Nanobody variants against an Endozoicomonas GIY-YIG nuclease

The surface this nanobody covers on its target, a GIY-YIG nuclease family protein from Endozoicomonas, combines nonpolar strand residues with helices and loops rich in lysine, glutamate and serine. All structures and outcomes here are computed, and none has been checked by experiment.

Target: MNWFVYIILASNNSLYTGITTNVERRWKEHAGEKKGGARFFNGKKPAALMYVEAGHNRSTASRREAAIKKMTRTQKEALLKEKQNIASNYAEVLSVETRL

Starting binder: DVQLVESGGGLVQPGGSLRLSCAASGFTFSDYSMGWFRQAPGKEREFIGAISPSGRKTYYAYSEKGRFTISRDNSKNTLYLQMNSLRPEDTAVYYCAAIGGISVNYDYGLYWGQGTLVTVSS

The predicted pose of the binder on its target:
Amino acid sequence: MNWFVYIILASNNSLYTGITTNVERRWKEHAGEKKGGARFFNGKKPAALMYVEAGHNRSTASRREAAIKKMTRTQKEALLKEKQNIASNYAEVLSVETRL
Amino acid sequence: DVQLVESGGGLVQPGGSLRLSCAASGFTFSDYSMGWFRQAPGKEREFIGAISPSGRKTYYAYSEKGRFTISRDNSKNTLYLQMNSLRPEDTAVYYCAAIGGISVNYDYGLYWGQGTLVTVSS
Repeated sequence: MNWFVYIILASNNSLYTGITTNVERRWKEHAGEKKGGARFFNGKKPAALMYVEAGHNRSTASRREAAIKKMTRTQKEALLKEKQNIASNYAEVLSVETRL
Repeated sequence: DVQLVESGGGLVQPGGSLRLSCAASGFTFSDYSMGWFRQAPGKEREFIGAISPSGRKTYYAYSEKGRFTISRDNSKNTLYLQMNSLRPEDTAVYYCAAIGGISVNYDYGLYWGQGTLVTVSS
């Protein structure tokens, strides 16, 4: 089973690191379009998908997630420029929010 | 070099409108998701909304409550923010952001403009 490590920019300008088997589904969960989003997004929204790294199983993804969570903001931003970042494959998955 | 230059800020009365522009250069604009953020004095930078590379999808923070509209003109390499029904609490520096491209051949990253000041005061 293929696991991904991802970074999401939140609406308060903070960075969230997670792992998933399906990036689009996980985005929708965090955005409140499906149940199961992380508590991190209580009171804030995912703003942008910044980083996606493929080539993991669950164990290697969990270790990579932990390593990224220890990084500074500057170090995380440097990851965005690395060749393994495939977030661009998801550039058109932003949702249109109904204005209320 | 990536450059994002915001313009259109200024002083406006409550209830007024402003249209901000962001001129982009140094990258293939039509390949990038773009966003708007703002930072009020003494506050953290806050997400306003984003628009997909094609311009077909937009995404807004709840805090704007339908007063703001994001659009883009890929032929002019320009991002826009239309702000209506402005309130004193909208006073902030507004930042354009390039969020990343749709091609692995481009330098993916988060890039910011210098910001443009909007002051809403009676």

Numbering runs sequentially along each chain, without an antibody scheme. Substitutions are made in the best binder so far, the incumbent, and carry forward only when the variant scores above it.

Q: What comes of glutamine in place of Tyr59, a CDR2 residue touching target Lys45, Pro46 and Ser95?

A: The variant scores about level with the incumbent, which stays. Glutamine keeps tyrosine's hydrogen bond to the target's Pro46 backbone and takes over contact with target Val96 from binder Lys57, perhaps offsetting the lost ring.

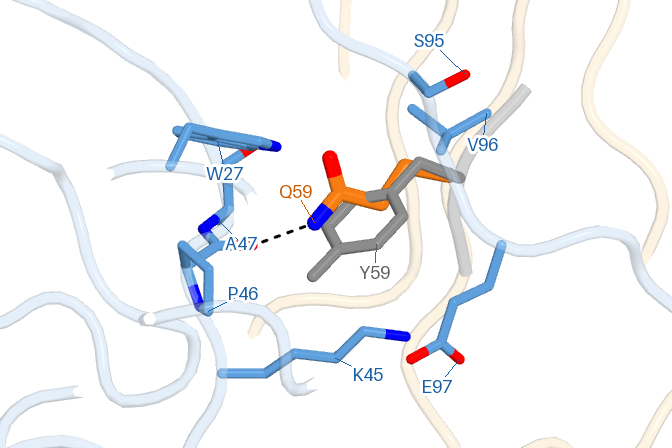
Glutamine in place of Tyr59 near target Pro46 and Val96, with the old side chain gray, the new orange and target residues blue. Here and below, any dashes link polar atoms that lie close in one sampled model; the discussion ignores those that don't recur across predictions.

Q: How about glutamate in place of CDR2's Ser54, whose backbone and hydroxyl hydrogen-bond to target Glu92?

A: It scores below the incumbent and yields no reliable pose. A carboxylate beside the target's Glu92 would probably be repelled.

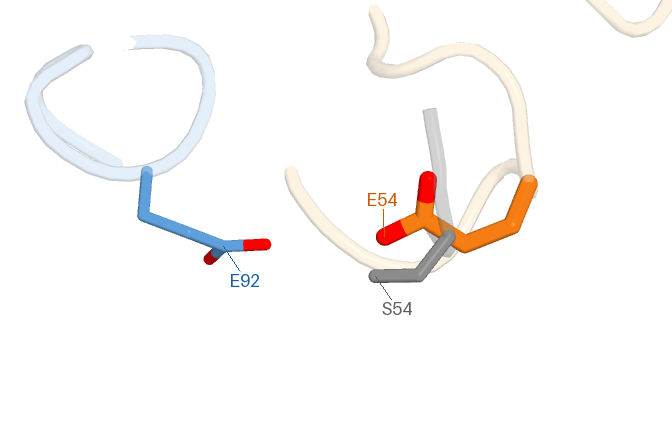
Glutamate in place of Ser54, with target Glu92.

Q: What if CDR3 has leucine in place of Ile99 and glutamine in place of Tyr108? The isoleucine touches target Ala48 and Met50; the tyrosine hydrogen-bonds to the target's Leu49 backbone and lies against its Met50, Leu80, Asn85, Ala87 and Ser88.

A: The pair scores above the incumbent and is kept. Leucine rests on target Ala48, glutamine only grazes the region around target Glu82, and binder Tyr111 gains contact with target Lys81. These sparser contacts do not readily explain the gain, and neither substitution can claim it alone.

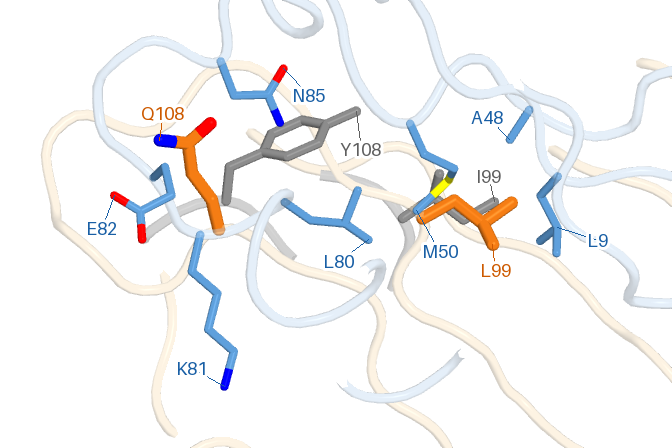
Leucine in place of Ile99 and glutamine in place of Tyr108, with target Ala48, Met50 and Glu82.

Q: What follows from isoleucine in place of Leu110 and leucine in place of Tyr111, CDR3 residues resting on target Met50 and Lys81 respectively?

A: This variant scores far below the incumbent, with no dependable pose. Both replacements are hydrophobic, so shape may matter at one position or both.

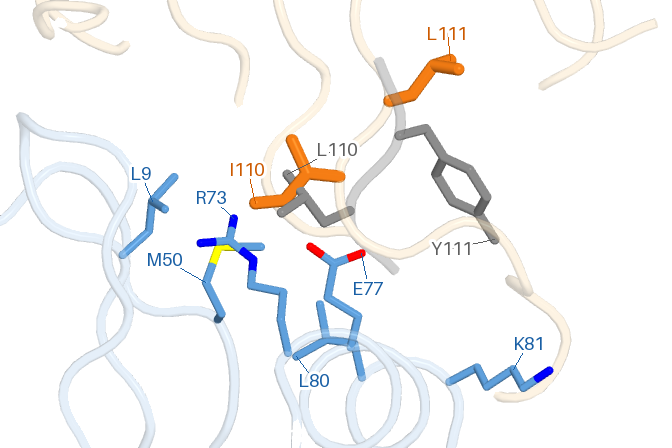
Isoleucine in place of Leu110 and leucine in place of Tyr111, with target Met50 and Lys81.

Q: And phenylalanine in place of Leu99, which touches target Ala48, with asparagine in place of CDR3's Gly101, which skims target Ser88 and Ala91?

A: Together they score below the incumbent. The ring reaches target Leu9, Ala48 and Met50, while asparagine brushes target Ser88. Crowding by the ring or loss of glycine's flexibility could be responsible.

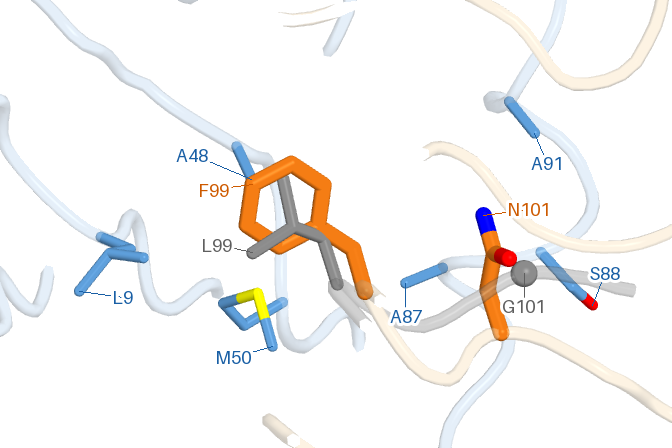
Phenylalanine in place of Leu99 and asparagine in place of Gly101, with target Leu9, Ala48 and Ser88.

Q: How does tyrosine in place of Leu99, against target Ala48, fare alone?

A: It scores below the incumbent, despite contacting target Ala48 and Met50. This nonpolar strand surface seems to prefer a smaller aliphatic side chain.

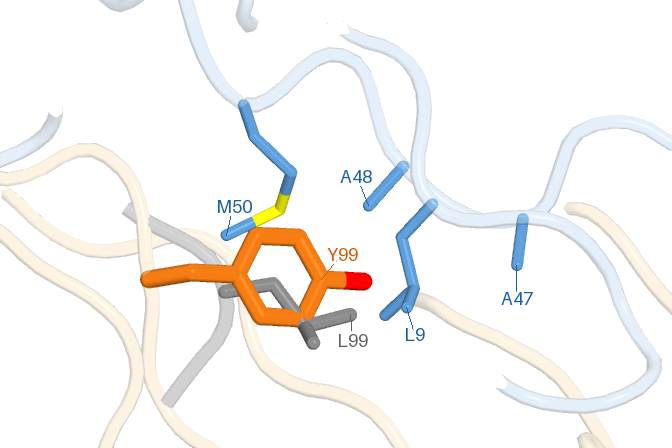
Tyrosine in place of Leu99, with target Ala48 and Met50.

Q: What about valine in place of Ser33 in CDR1 and threonine in place of Ser52 in CDR2? The first serine scarcely reaches target Ala91; the second hydrogen-bonds to target Glu92.

A: The variant scores above the incumbent and replaces it. Valine settles against target Ala91, threonine makes only light contact around target Glu92, and binder Gln108 gains a hydrogen bond to the target's Glu82 backbone. Nonpolar packing on alanine plausibly helps, though neither substitution is tested alone.

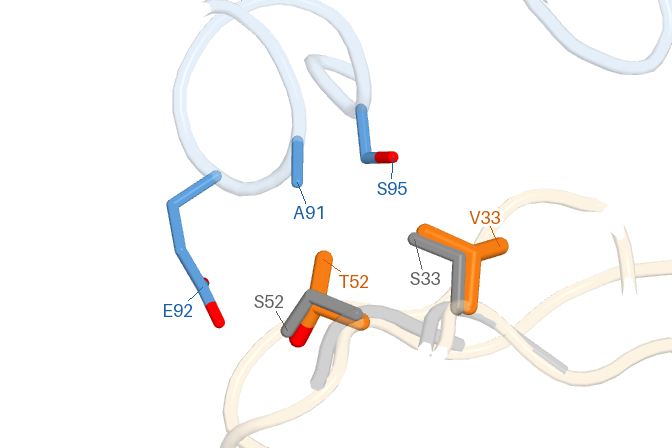
Valine in place of Ser33 and threonine in place of Ser52, with target Ala91 and Glu92.

Q: What happens with lysine in place of both Val33, which touches target Ala91, and Leu99, now against target Ala48 and Met50?

A: The result scores far below the incumbent, and its pose is uncertain. Burying a charge at either nonpolar site is likely costly.

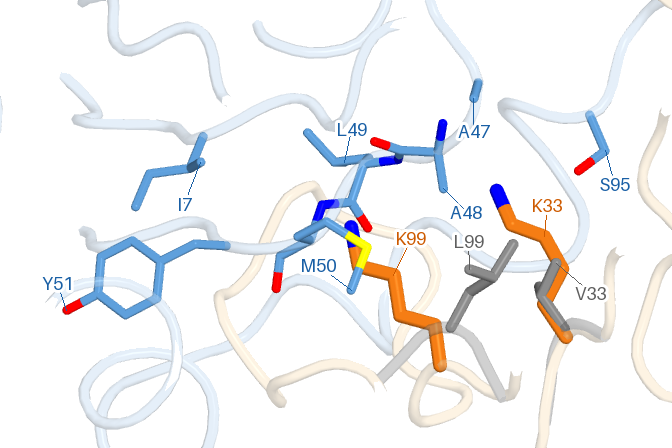
Lysine in place of Val33 and Leu99, laid onto the earlier design's pose, with target Ala48 and Met50.

Q: What does leucine in place of Gly100 do, where CDR3 lightly touches target Leu49 and Met50?

A: It scores below the incumbent. Leucine meets target Ala87 and Ala91, but binder Gln108 loses its bond to target Glu82, suggesting that the added bulk disturbs the loop.

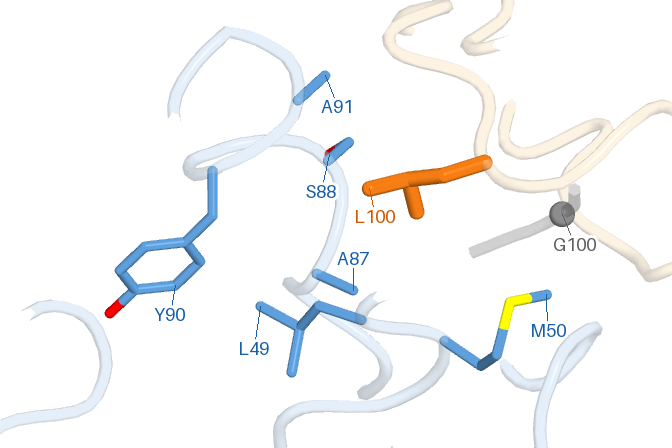
Leucine in place of Gly100, with target Ala87 and Ala91.

Q: How about tryptophan in place of Tyr59, which at this stage hydrogen-bonds to the target's Pro46 backbone and touches its Glu97?

A: Tryptophan scores above the incumbent and carries forward. It hydrogen-bonds to the target's Ala47 backbone and lies against its Ser95 and Val96. Tyrosine, glutamine and tryptophan all offer a donor, so the broader ring may make the difference.

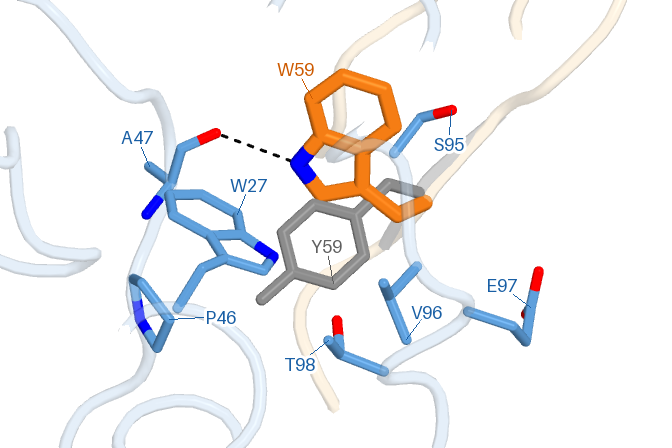
Tryptophan in place of Tyr59, with target Ala47, Ser95 and Val96.

Q: What of glutamate in place of Gly101 and alanine in place of Gly109? In CDR3, the former glycine grazes target Ser88, the latter target Met50, Leu80 and Lys81.

A: The pair scores far below the incumbent, without a trustworthy pose. One or both positions may need glycine's small size or backbone freedom.

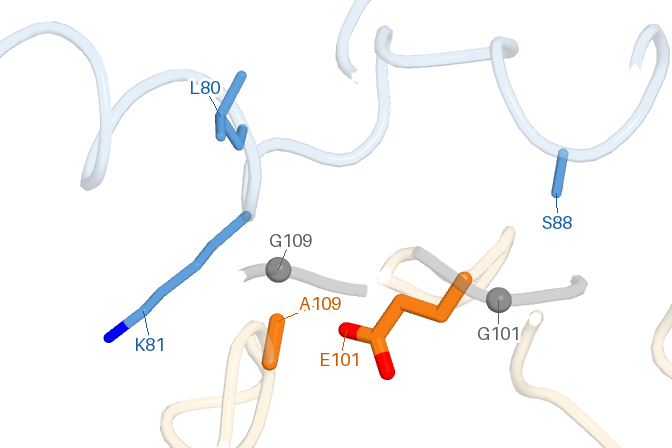
Glutamate in place of Gly101 and alanine in place of Gly109, with target Leu80, Lys81 and Ser88.

Q: And arginine in place of CDR2's Thr58, which has no consistent target contact, with glutamate in place of CDR3's Tyr106, which leans on target Lys83?

A: This scores below the incumbent. Arginine just reaches target Glu97, glutamate finds no stable partner, and binder Leu110 loses contact with target Glu77. The new charges apparently fail to repay the lost packing.

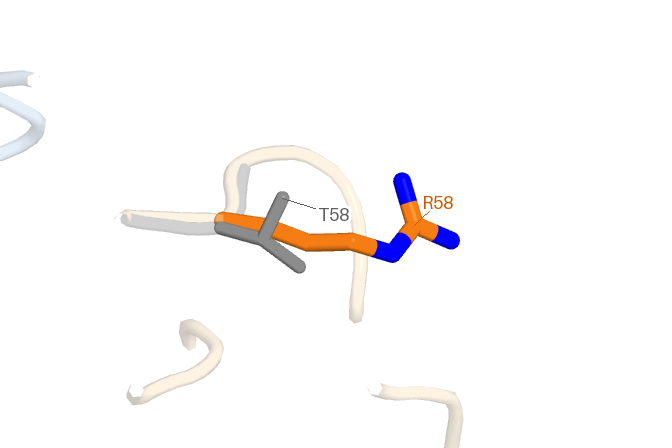
Arginine in place of Thr58, with no target residue close enough to draw.

Q: What comes of serine in place of Ile102, a CDR3 residue that only brushes target Ser88?

A: Scoring above the incumbent, this variant takes over. Serine is just as marginal a contact, but binder Ser103 now meets target Lys83. A small polar residue may better suit a position that buries little against the target.

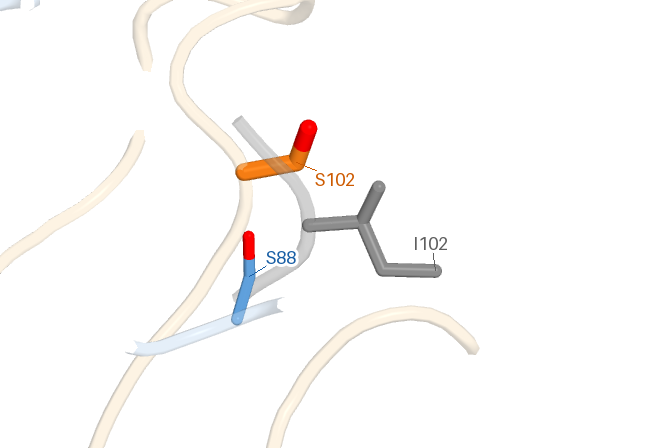
Serine in place of Ile102, with target Ser88.

Q: What about lysine in place of Ser54, hydrogen-bonded to target Glu92, with tyrosine in place of Leu99, against target Ala48 and Met50?

A: They score far below the incumbent. Lysine touches target Glu92 but keeps only the backbone bond. Tyrosine retains leucine's contacts and bonds to the target's Ala47 backbone, and binder Tyr60 gains a backbone bond to target Lys45. However, binder Ser103 leaves target Lys83, and binder Gln108 and Tyr111 stop packing against target Lys81. A disturbed CDR3 and the missing serine hydroxyl may both contribute.

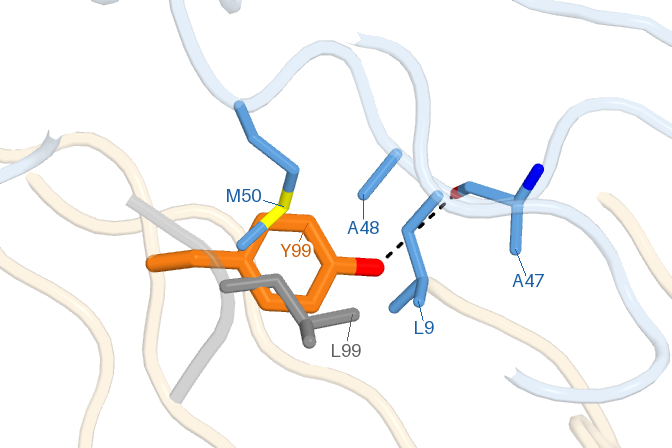
Tyrosine in place of Leu99, with target Ala47, Ala48 and Met50.

Q: How does glutamine in place of Gly101 fare, now that the glycine's backbone hydrogen-bonds to target Ser88?

A: It scores below the incumbent. Glutamine merely skims target Ser88 and Ala91, while binder Ser103 and Gln108 lose their hold on target Lys81 through Lys83. Glycine probably permits a loop shape that side chains disrupt, consistent with the asparagine and glutamate variants.

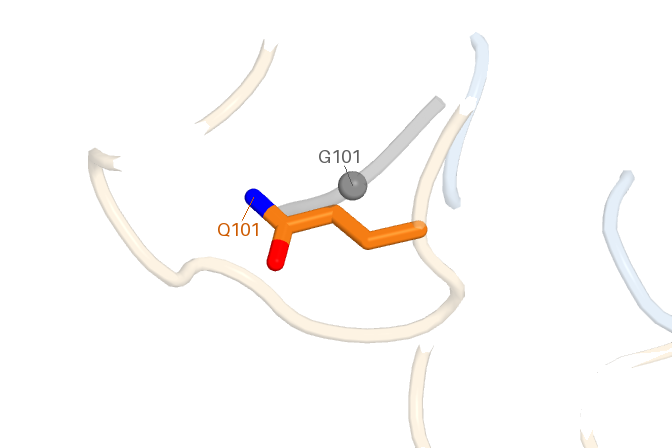
Glutamine in place of Gly101, with no target residue near enough to show.

Q: What follows from threonine in place of Leu110, which touches target Met50 and Glu77, and proline in place of Tyr111, which touches target Lys81?

A: The variant scores far below the incumbent, and the pose shifts. Threonine's backbone bonds to target Lys81, which proline hardly reaches. Binder Val33 slides from target Ala91 to Ser88. In the framework, Phe47 gains target Leu9 and Met50 but loses its backbone bond to target Ser11, and Phe37 leaves target Leu9. The original pair likely helps seat the whole binder.

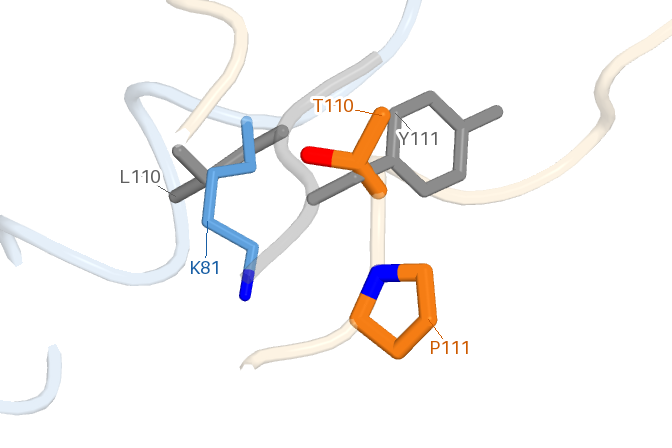
Threonine in place of Leu110 and proline in place of Tyr111 near target Lys81, with the old binder laid onto the new pose.

The best design overall carries Val33, Thr52, Trp59, Leu99, Ser102 and Gln108. It scores far above the start, and its interface is predicted with confidence.

Final binder: DVQLVESGGGLVQPGGSLRLSCAASGFTFSDYVMGWFRQAPGKEREFIGAITPSGRKTWYAYSEKGRFTISRDNSKNTLYLQMNSLRPEDTAVYYCAALGGSSVNYDQGLYWGQGTLVTVSS

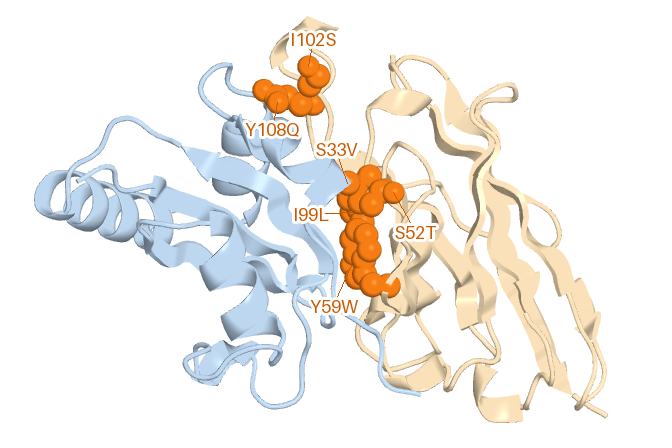
The whole final complex, target pale blue and binder pale orange, with side chains that differ from the start as orange spheres.

The predictions favor nonpolar cover for the target's strands: binder Phe37 on target Leu9, binder Phe47 on target Ala47, and binder Leu99 and Leu110 around target Met50. At target Glu92 they favor small hydroxyl residues, the binder's Thr52 and Ser54, with its Val33 against neighboring target Ala91. Binder position 59 does best with a broad ring that donates a hydrogen bond to the target's backbone.

In CDR3, they favor glycines at 100, 101 and possibly 109, serine at 102, and Tyr106, Gln108 and Tyr111 along the target's Lys81 to Lys83 stretch. They disfavor an acid at binder position 54, an aromatic ring at 99 and bulk at 100 or 101. On the evidence of paired substitutions only, they also weigh against lysine at 33, 54 or 99 and against replacing Leu110 and Tyr111.